The binder, an antibody Fv, covers a surface of an N-acetyltransferase domain-containing protein from Bacillales made up of two helical stretches, the loop between them, and neighbouring strand and loop residues. All structures and outcomes here come from a structure prediction model, and none has been tested experimentally.

Target sequence: MQYQLYEGMPPEDVIEQIMNLYETIFQTSSENIRNKMQKVDRLLVLVALDNGKVVGFKLGYEQGANEFYSCIGGVDSAYRRQGIGSTLMTMQHDTG

Starting binder: VH: EVQLVQSGPELKKPGASVKVSCKASGYTFTKYAINWVRQAPGQGLEWMGWINIPIDELTYADDFKGRFVFSLDTSVSTAYLQISSLKAEDTAVYYCERGGSSSNWGQGTLVTVSS VL: DIQVTQSPSSLSASVGDRVTITCITSTDLFGNINWYQQKPGKVPKLLISGASTLQPGVPSRFSGSGSGTDFTLTISSLQPEDVATYYCLQILKLPRTFGQGTKVEIK

Numbering is sequential along each chain. Binder residues are marked VH or VL, and unmarked residues belong to the target. At the start, VH surrounds Q27 and reaches S77 and R80, while VL meets F26, T28 and the strand residues Y61 and C71. Each design is made from the best one so far, called the parent.

The first design is VL N32->Q, in CDR-L1, where the asparagine only grazes the target's Y22, T28 and N32. Its predicted affinity comes out far ahead of the start, and it becomes the parent. The glutamine hydrogen-bonds to Y22, target N32 and the S29 backbone, while a backbone bond to target N32 passes from VL F30 to VL G50. The extra methylene probably brings the amide within reach of these partners in this setting.

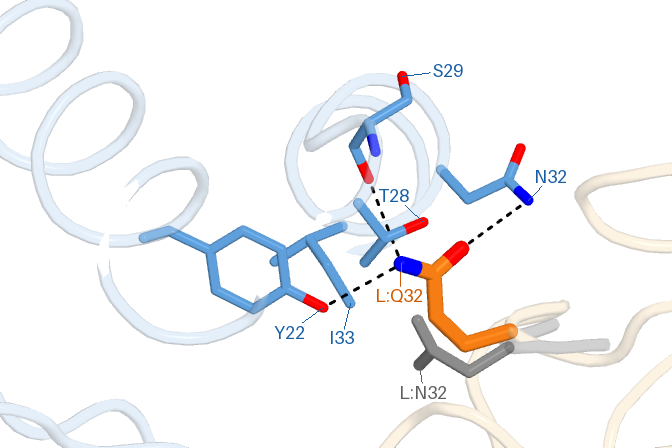
VL N32->Q beside target Y22, S29 and N32, with the old side chain in gray, the new one in orange and target residues in blue. Only one of the repeated predictions is pictured each time, with dashes for its possible hydrogen bonds; the discussion ignores those that don't recur across predictions.

VL Q32->Y puts an aromatic ring in place of the amide that bonds to Y22, S29 and target N32. It is predicted to reduce affinity sharply, and the glutamine stays. The complex cannot be modelled reliably, so the new contacts are unknown, but a rigid ring may be too bulky for this polar site.

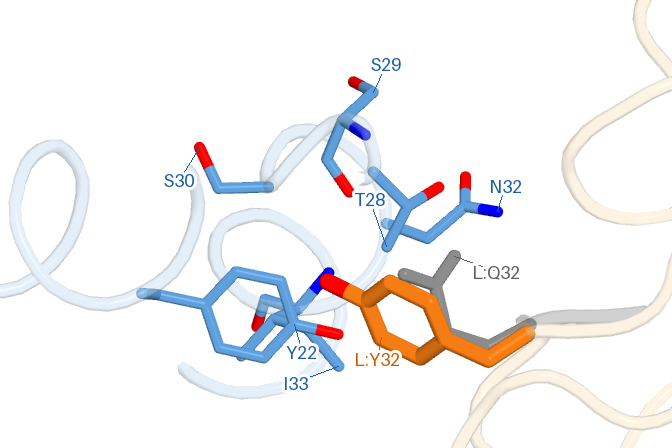
VL Q32->Y laid onto the parent's pose, near target Y22, S29 and N32.

VH Y32->S + VL K93->F changes residues that lightly touch Q27 and C71, respectively. If these mutations are made, the binder is expected to bind worse, so neither is kept. The serine stays marginal and the phenylalanine finds no steady partner. Although VL L92 gains F26, VH I55 loses I25 and VL Q32 loses its bonds to S29 and target N32. These indirect losses may explain the decline.

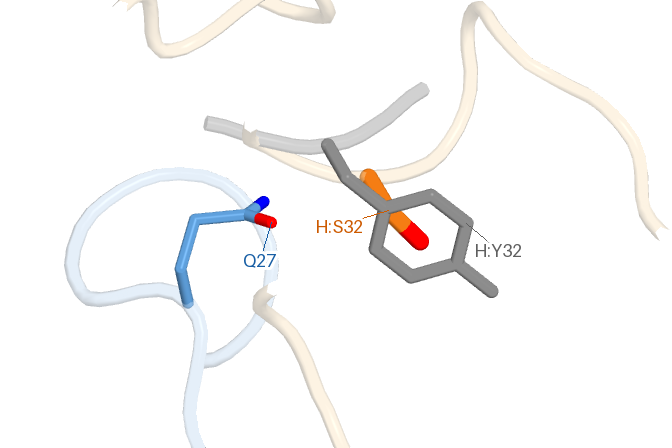
VH Y32->S beside target Q27.

In VH G99->S + VL L92->M, the CDR-H3 glycine skims Q27 and the CDR-L3 leucine rests against I72. Binding is expected to increase relative to the parent, and both mutations are carried forward. The serine still only skims Q27, but the methionine reaches I33 and C71 as well as I72, and VL K93 also settles against I72. A flexible nonpolar chain plausibly suits this hydrophobic patch, though neither mutation is tested alone.

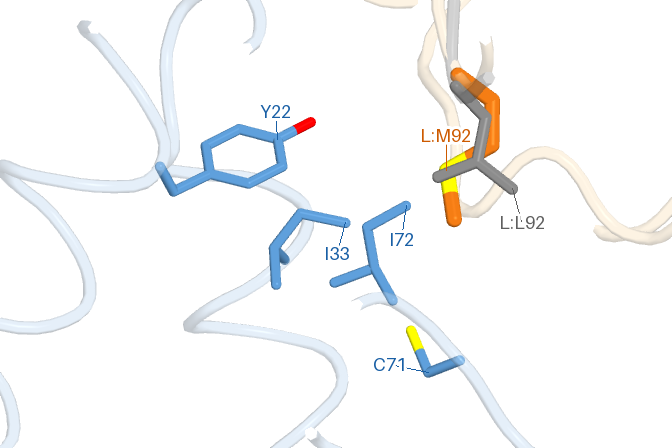
VL L92->M among target Y22, I33, C71 and I72.

VH E57->K + VH S99->D alters a CDR-H2 glutamate salt-bridged to R80 and the serine beside Q27. One would expect this design to bind much more weakly than the parent, and it is dropped. No dependable pose emerges. Lysine could repel R80, and aspartate could be costly to bury near Q27, but their effects cannot be separated.

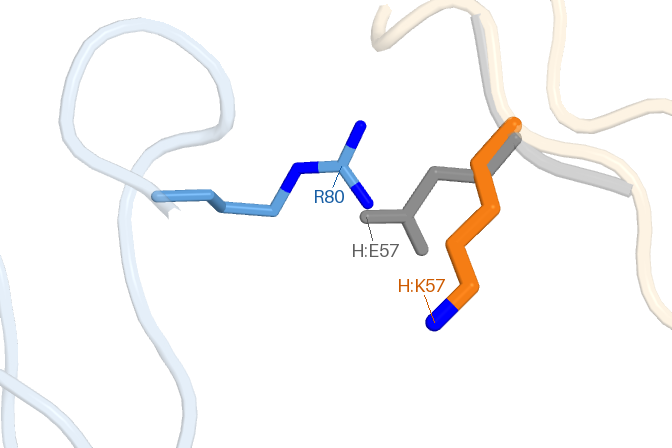
VH E57->K laid onto the parent's pose, beside target R80.

VH W50->E + VH D56->E replaces a CDR-H2 tryptophan lying against F26 and Q27, and an aspartate with no lasting contact. The pair appears to disfavor binding in the prediction and is set aside. VH E50 only brushes I25 and Q27, and VH E56 remains unengaged. Losing the broad indole surface probably costs more than a new hydrogen bond from VL D28 to Y61 returns.

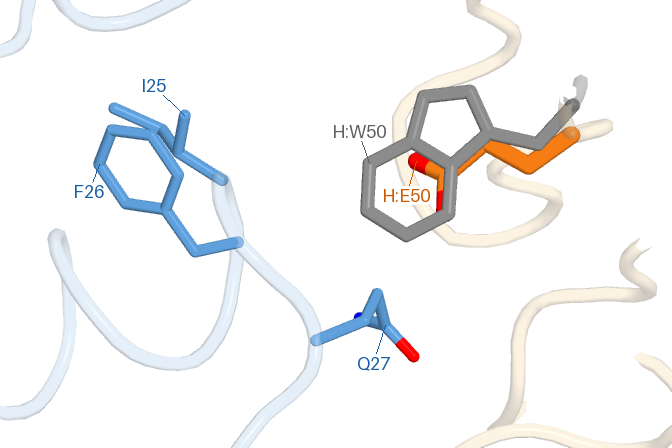
VH W50->E beside target I25, F26 and Q27.

VL F30->Y adds a hydroxyl to the CDR-L1 ring nestled among I33, K36, Y61 and C71. Its computed affinity comes out far behind the parent's, so phenylalanine stays. The tyrosine keeps Y61 and C71, gains I72 and bonds to the S70 backbone, but leaves I33 and K36, while VL K93 loses I72. Accommodating the hydroxyl seems to draw the ring away from the helix.

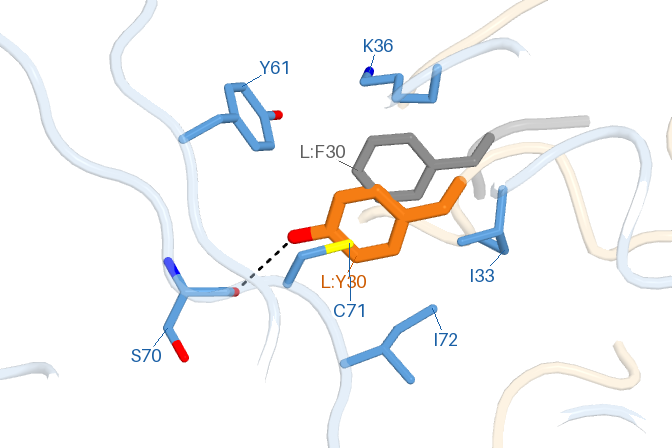
VL F30->Y among target I33, K36, Y61, S70, C71 and I72.

VH S102->H changes a CDR-H3 residue with no steady target contact. It is predicted to preserve affinity, and the parent is retained. The histidine is equally unengaged, which probably explains the tolerance, although VL Q32 picks up contact with I33.

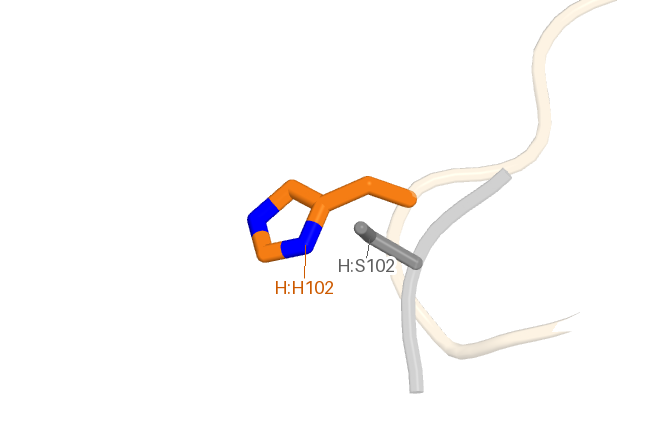
VH S102->H, with no target residue close enough to be drawn.

VH A33->P + VH S99->M changes two neighbours of Q27: the CDR-H1 alanine touches it and bonds to it through the backbone, and the serine grazes it. With both mutations made, the binder is predicted to bind worse, and they are discarded. Proline keeps the contact but loses the bond, presumably because it has no backbone NH. Methionine finds no partner, and VL I91 loses T28. A new bond from VH N52 to Q27 apparently does not compensate.

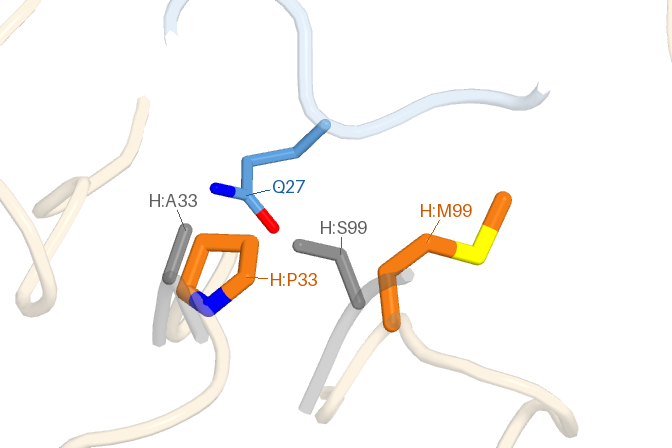
VH A33->P + VH S99->M around target Q27.

In VH K31->R + VL G31->T, the lysine lies at the fringe of Q27 and the glycine's backbone bonds to target N32. Binding is expected to decrease, leaving the parent in place. The arginine remains peripheral. The threonine bonds to target N32, but VL Q32 loses its bonds to that residue and S29, and VH W50 loses F26. Despite new contacts with T24, Q27 and I72 elsewhere, the branched side chain may unsettle the polar network next door.

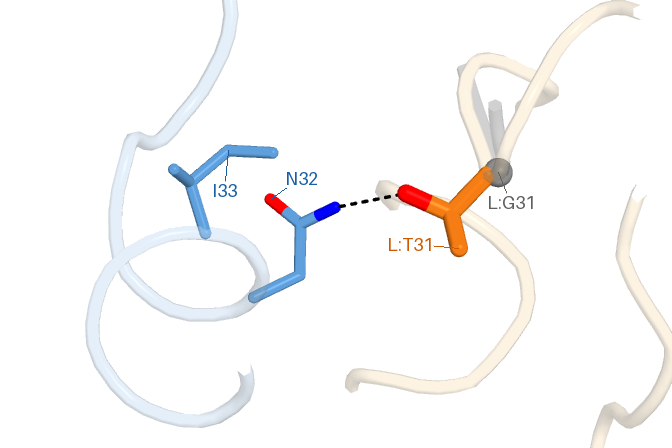
VL G31->T near target N32 and I33, with the parent laid onto the new pose.

VH E57->Q + VL G50->L removes the charge facing R80 and enlarges a CDR-L2 glycine whose backbone bonds to target N32. One would expect this design to bind about as tightly as the parent, which stays. The glutamine lies against R80 without a salt bridge, and the leucine loses the backbone bond and only skims the target. VH S99 moves against Q27 and VL D28 bonds to Y61, so the lost interactions seem either modest or replaceable.

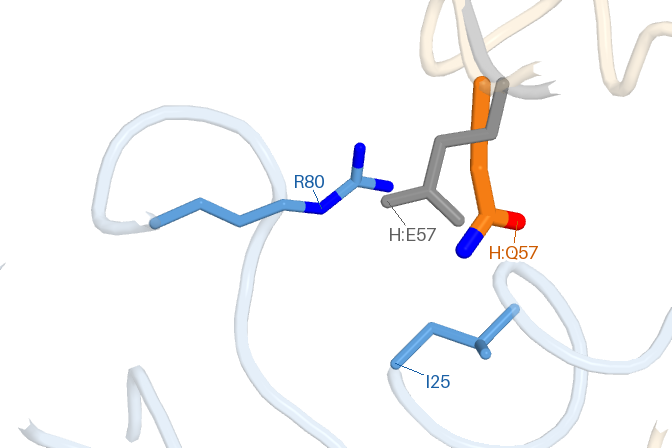
VH E57->Q beside target I25 and R80.

VH I55->T + VL G31->L changes a CDR-H2 isoleucine touching I25 and S77, and again the glycine bonded to target N32. Together they appear to disfavor modelled binding and are not kept. The threonine trades I25 for T24, and the leucine loses the backbone bond. VL T53 now bonds to target N32, among other gains, but VL Q32 and VH W50 suffer the same losses as with VL G31->T. That recurrence suggests crowding at VL position 31, without proving it.

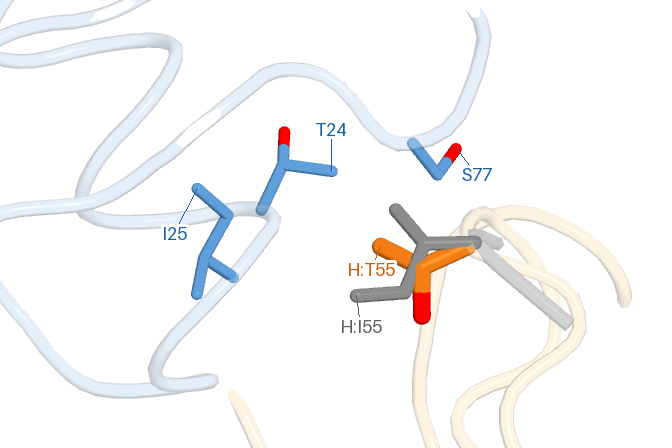
VH I55->T among target T24, I25 and S77.

VL Q32->N + VL A51->G shortens the amide bonded to Y22, S29 and target N32, and trims a CDR-L2 alanine with no steady contact. Predicted affinity comes out about even, and the parent stands. The asparagine bonds to target N32 and rests on T28. New bonds also join VL I91 and VL R96 to T28, and the VL F30 backbone to target N32. Given the first design, this is surprising: VL G51 or the mutations adopted since may allow an alternative network.

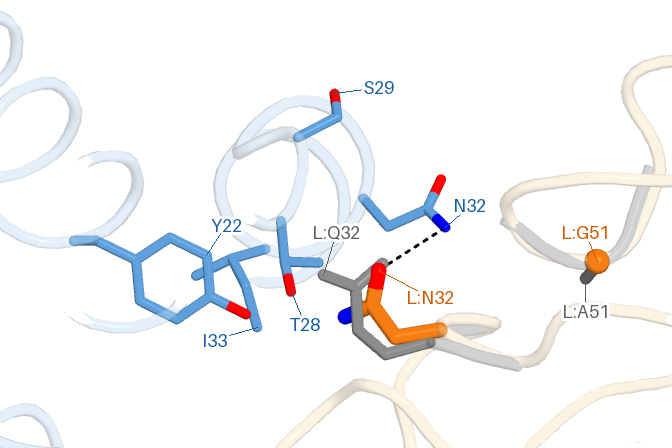
VL Q32->N + VL A51->G near target Y22, T28, S29 and N32.

VL I91->V + VL K93->T shortens CDR-L3 residues that contact T28 and I72, respectively. The pair is predicted to enhance affinity and becomes the parent. Valine keeps T28, while threonine lies against F26. In CDR-L1, VL D28 bonds to Y61, VL F30 gains I72 and VL Q32 gains I33, suggesting that both loops now seat more closely.

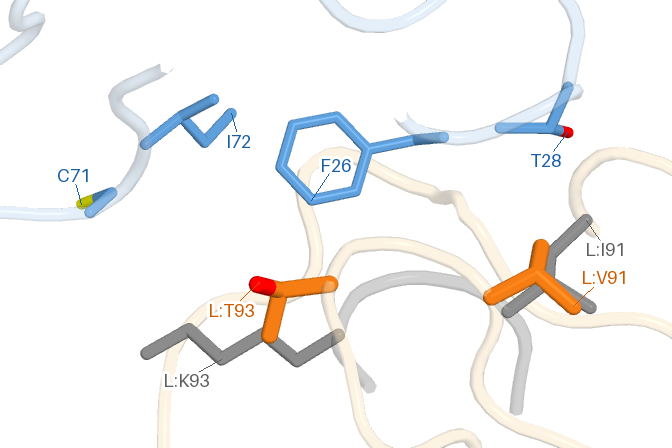
VL I91->V + VL K93->T beside target F26, T28 and I72.

In VL G31->S + VL M92->V, the glycine's backbone bonds to target N32, while the methionine touches I72 and bonds to Y22 through its backbone. Binding is expected to stay level, so the parent is unchanged. Both backbone bonds survive, the serine rests against target N32, and the valine covers C71 and I72. A small residue at the first site and a compact nonpolar one at the second seem sufficient.

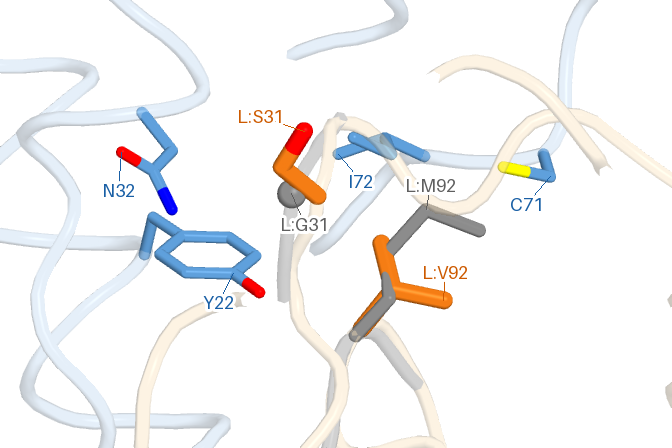
VL G31->S + VL M92->V among target Y22, N32, C71 and I72.

VL V91->I restores a methyl group to the side chain touching T28. One would expect it to bind about as tightly as the parent, and valine is retained. Isoleucine makes the same contact, and VH E57 gains S77. This points to VL K93->T as the likely source of the earlier pair's improvement.

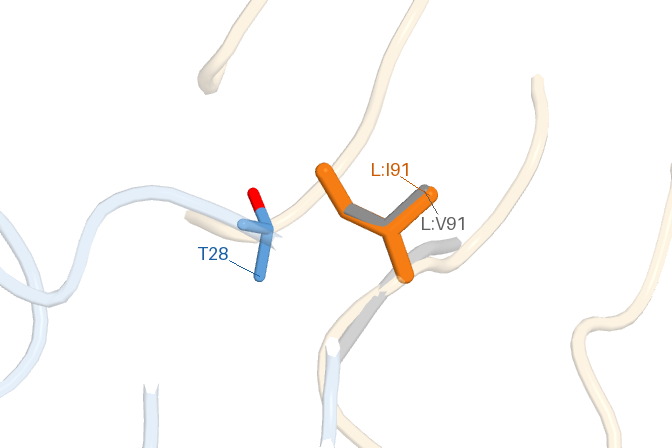
VL V91->I beside target T28.

VL M92->W + VL R96->S replaces the methionine at Y22 and I72, and a CDR-L3 arginine that bonds to the backbones of F26 and Q27. The pair appears to disfavor binding strongly in the prediction and is rejected. Its placement is too uncertain to read contacts from. Tryptophan may overfill its site, and serine is probably too short to reach the target's backbone; either could account for the result.

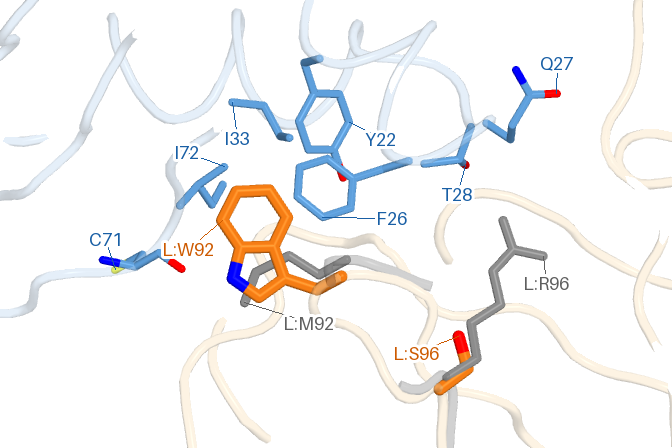
VL M92->W + VL R96->S laid onto the parent's pose, near target Y22, F26, Q27 and I72.

VL T93->Q lengthens the side chain resting on F26. Its predicted affinity comes out behind the parent's, and threonine stays. The glutamine bonds to the C71 backbone and gives up F26. Like the original lysine, it reaches toward the strand, so compact contact with F26 seems the more useful role here.

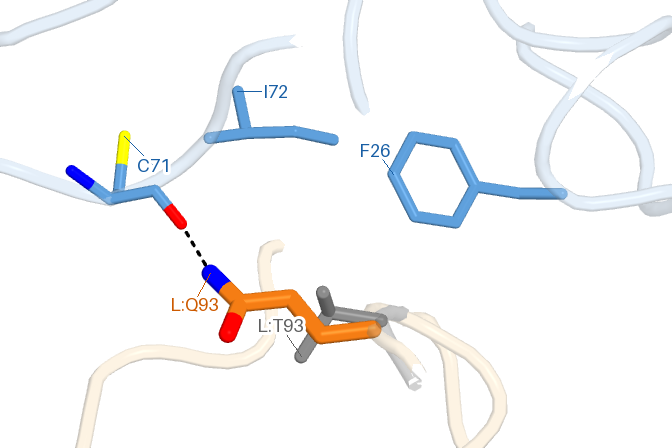
VL T93->Q among target F26, C71 and I72.

The best design overall is VH G99->S + VL N32->Q + VL I91->V + VL L92->M + VL K93->T. It has a confidently modelled interface and is predicted to bind far better than the start.

Final binder: VH: EVQLVQSGPELKKPGASVKVSCKASGYTFTKYAINWVRQAPGQGLEWMGWINIPIDELTYADDFKGRFVFSLDTSVSTAYLQISSLKAEDTAVYYCERSGSSSNWGQGTLVTVSS VL: DIQVTQSPSSLSASVGDRVTITCITSTDLFGQINWYQQKPGKVPKLLISGASTLQPGVPSRFSGSGSGTDFTLTISSLQPEDVATYYCLQVMTLPRTFGQGTKVEIK

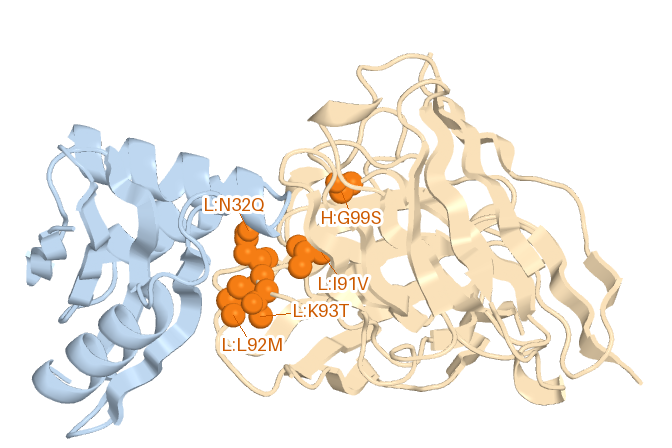
The whole final complex, with the target in pale blue, the binder in pale orange and side chains that differ from the start as orange spheres.

Against this target, the predictions favor a polar grip on the stretch from Y22 to N32, flanked by closely fitted nonpolar contacts. Q27 takes hydrogen bonds from the VH A33 backbone and, in the final model, VH S99, while VH N52 and VL R96 hold the target's backbone from T24 to Q27. VL position 32 suits an amide, with glutamine the better supported choice and asparagine matching it in one combination. F26 is covered by VH W50, VL L94 and a compact VL T93. The patch around I33, Y61, C71 and I72 favors phenylalanine at VL position 30 and an aliphatic residue such as methionine or valine at VL position 92.

There appears to be latitude at VH position 102, between valine and isoleucine at VL position 91, and for glutamine in place of the VH E57 salt bridge. The predictions argue most directly against tyrosine at VL position 30 or 32 and glutamine at VL position 93. Less certainly, since the evidence comes from pairs, they favor keeping VL position 31 as small as glycine or serine, retaining VH W50 and VL R96, and avoiding VH P33, VH K57, VH D99 and VL W92. A new hydrogen bond is not predicted to repay the loss of well-fitted nonpolar contact at either VL F30 or VL T93.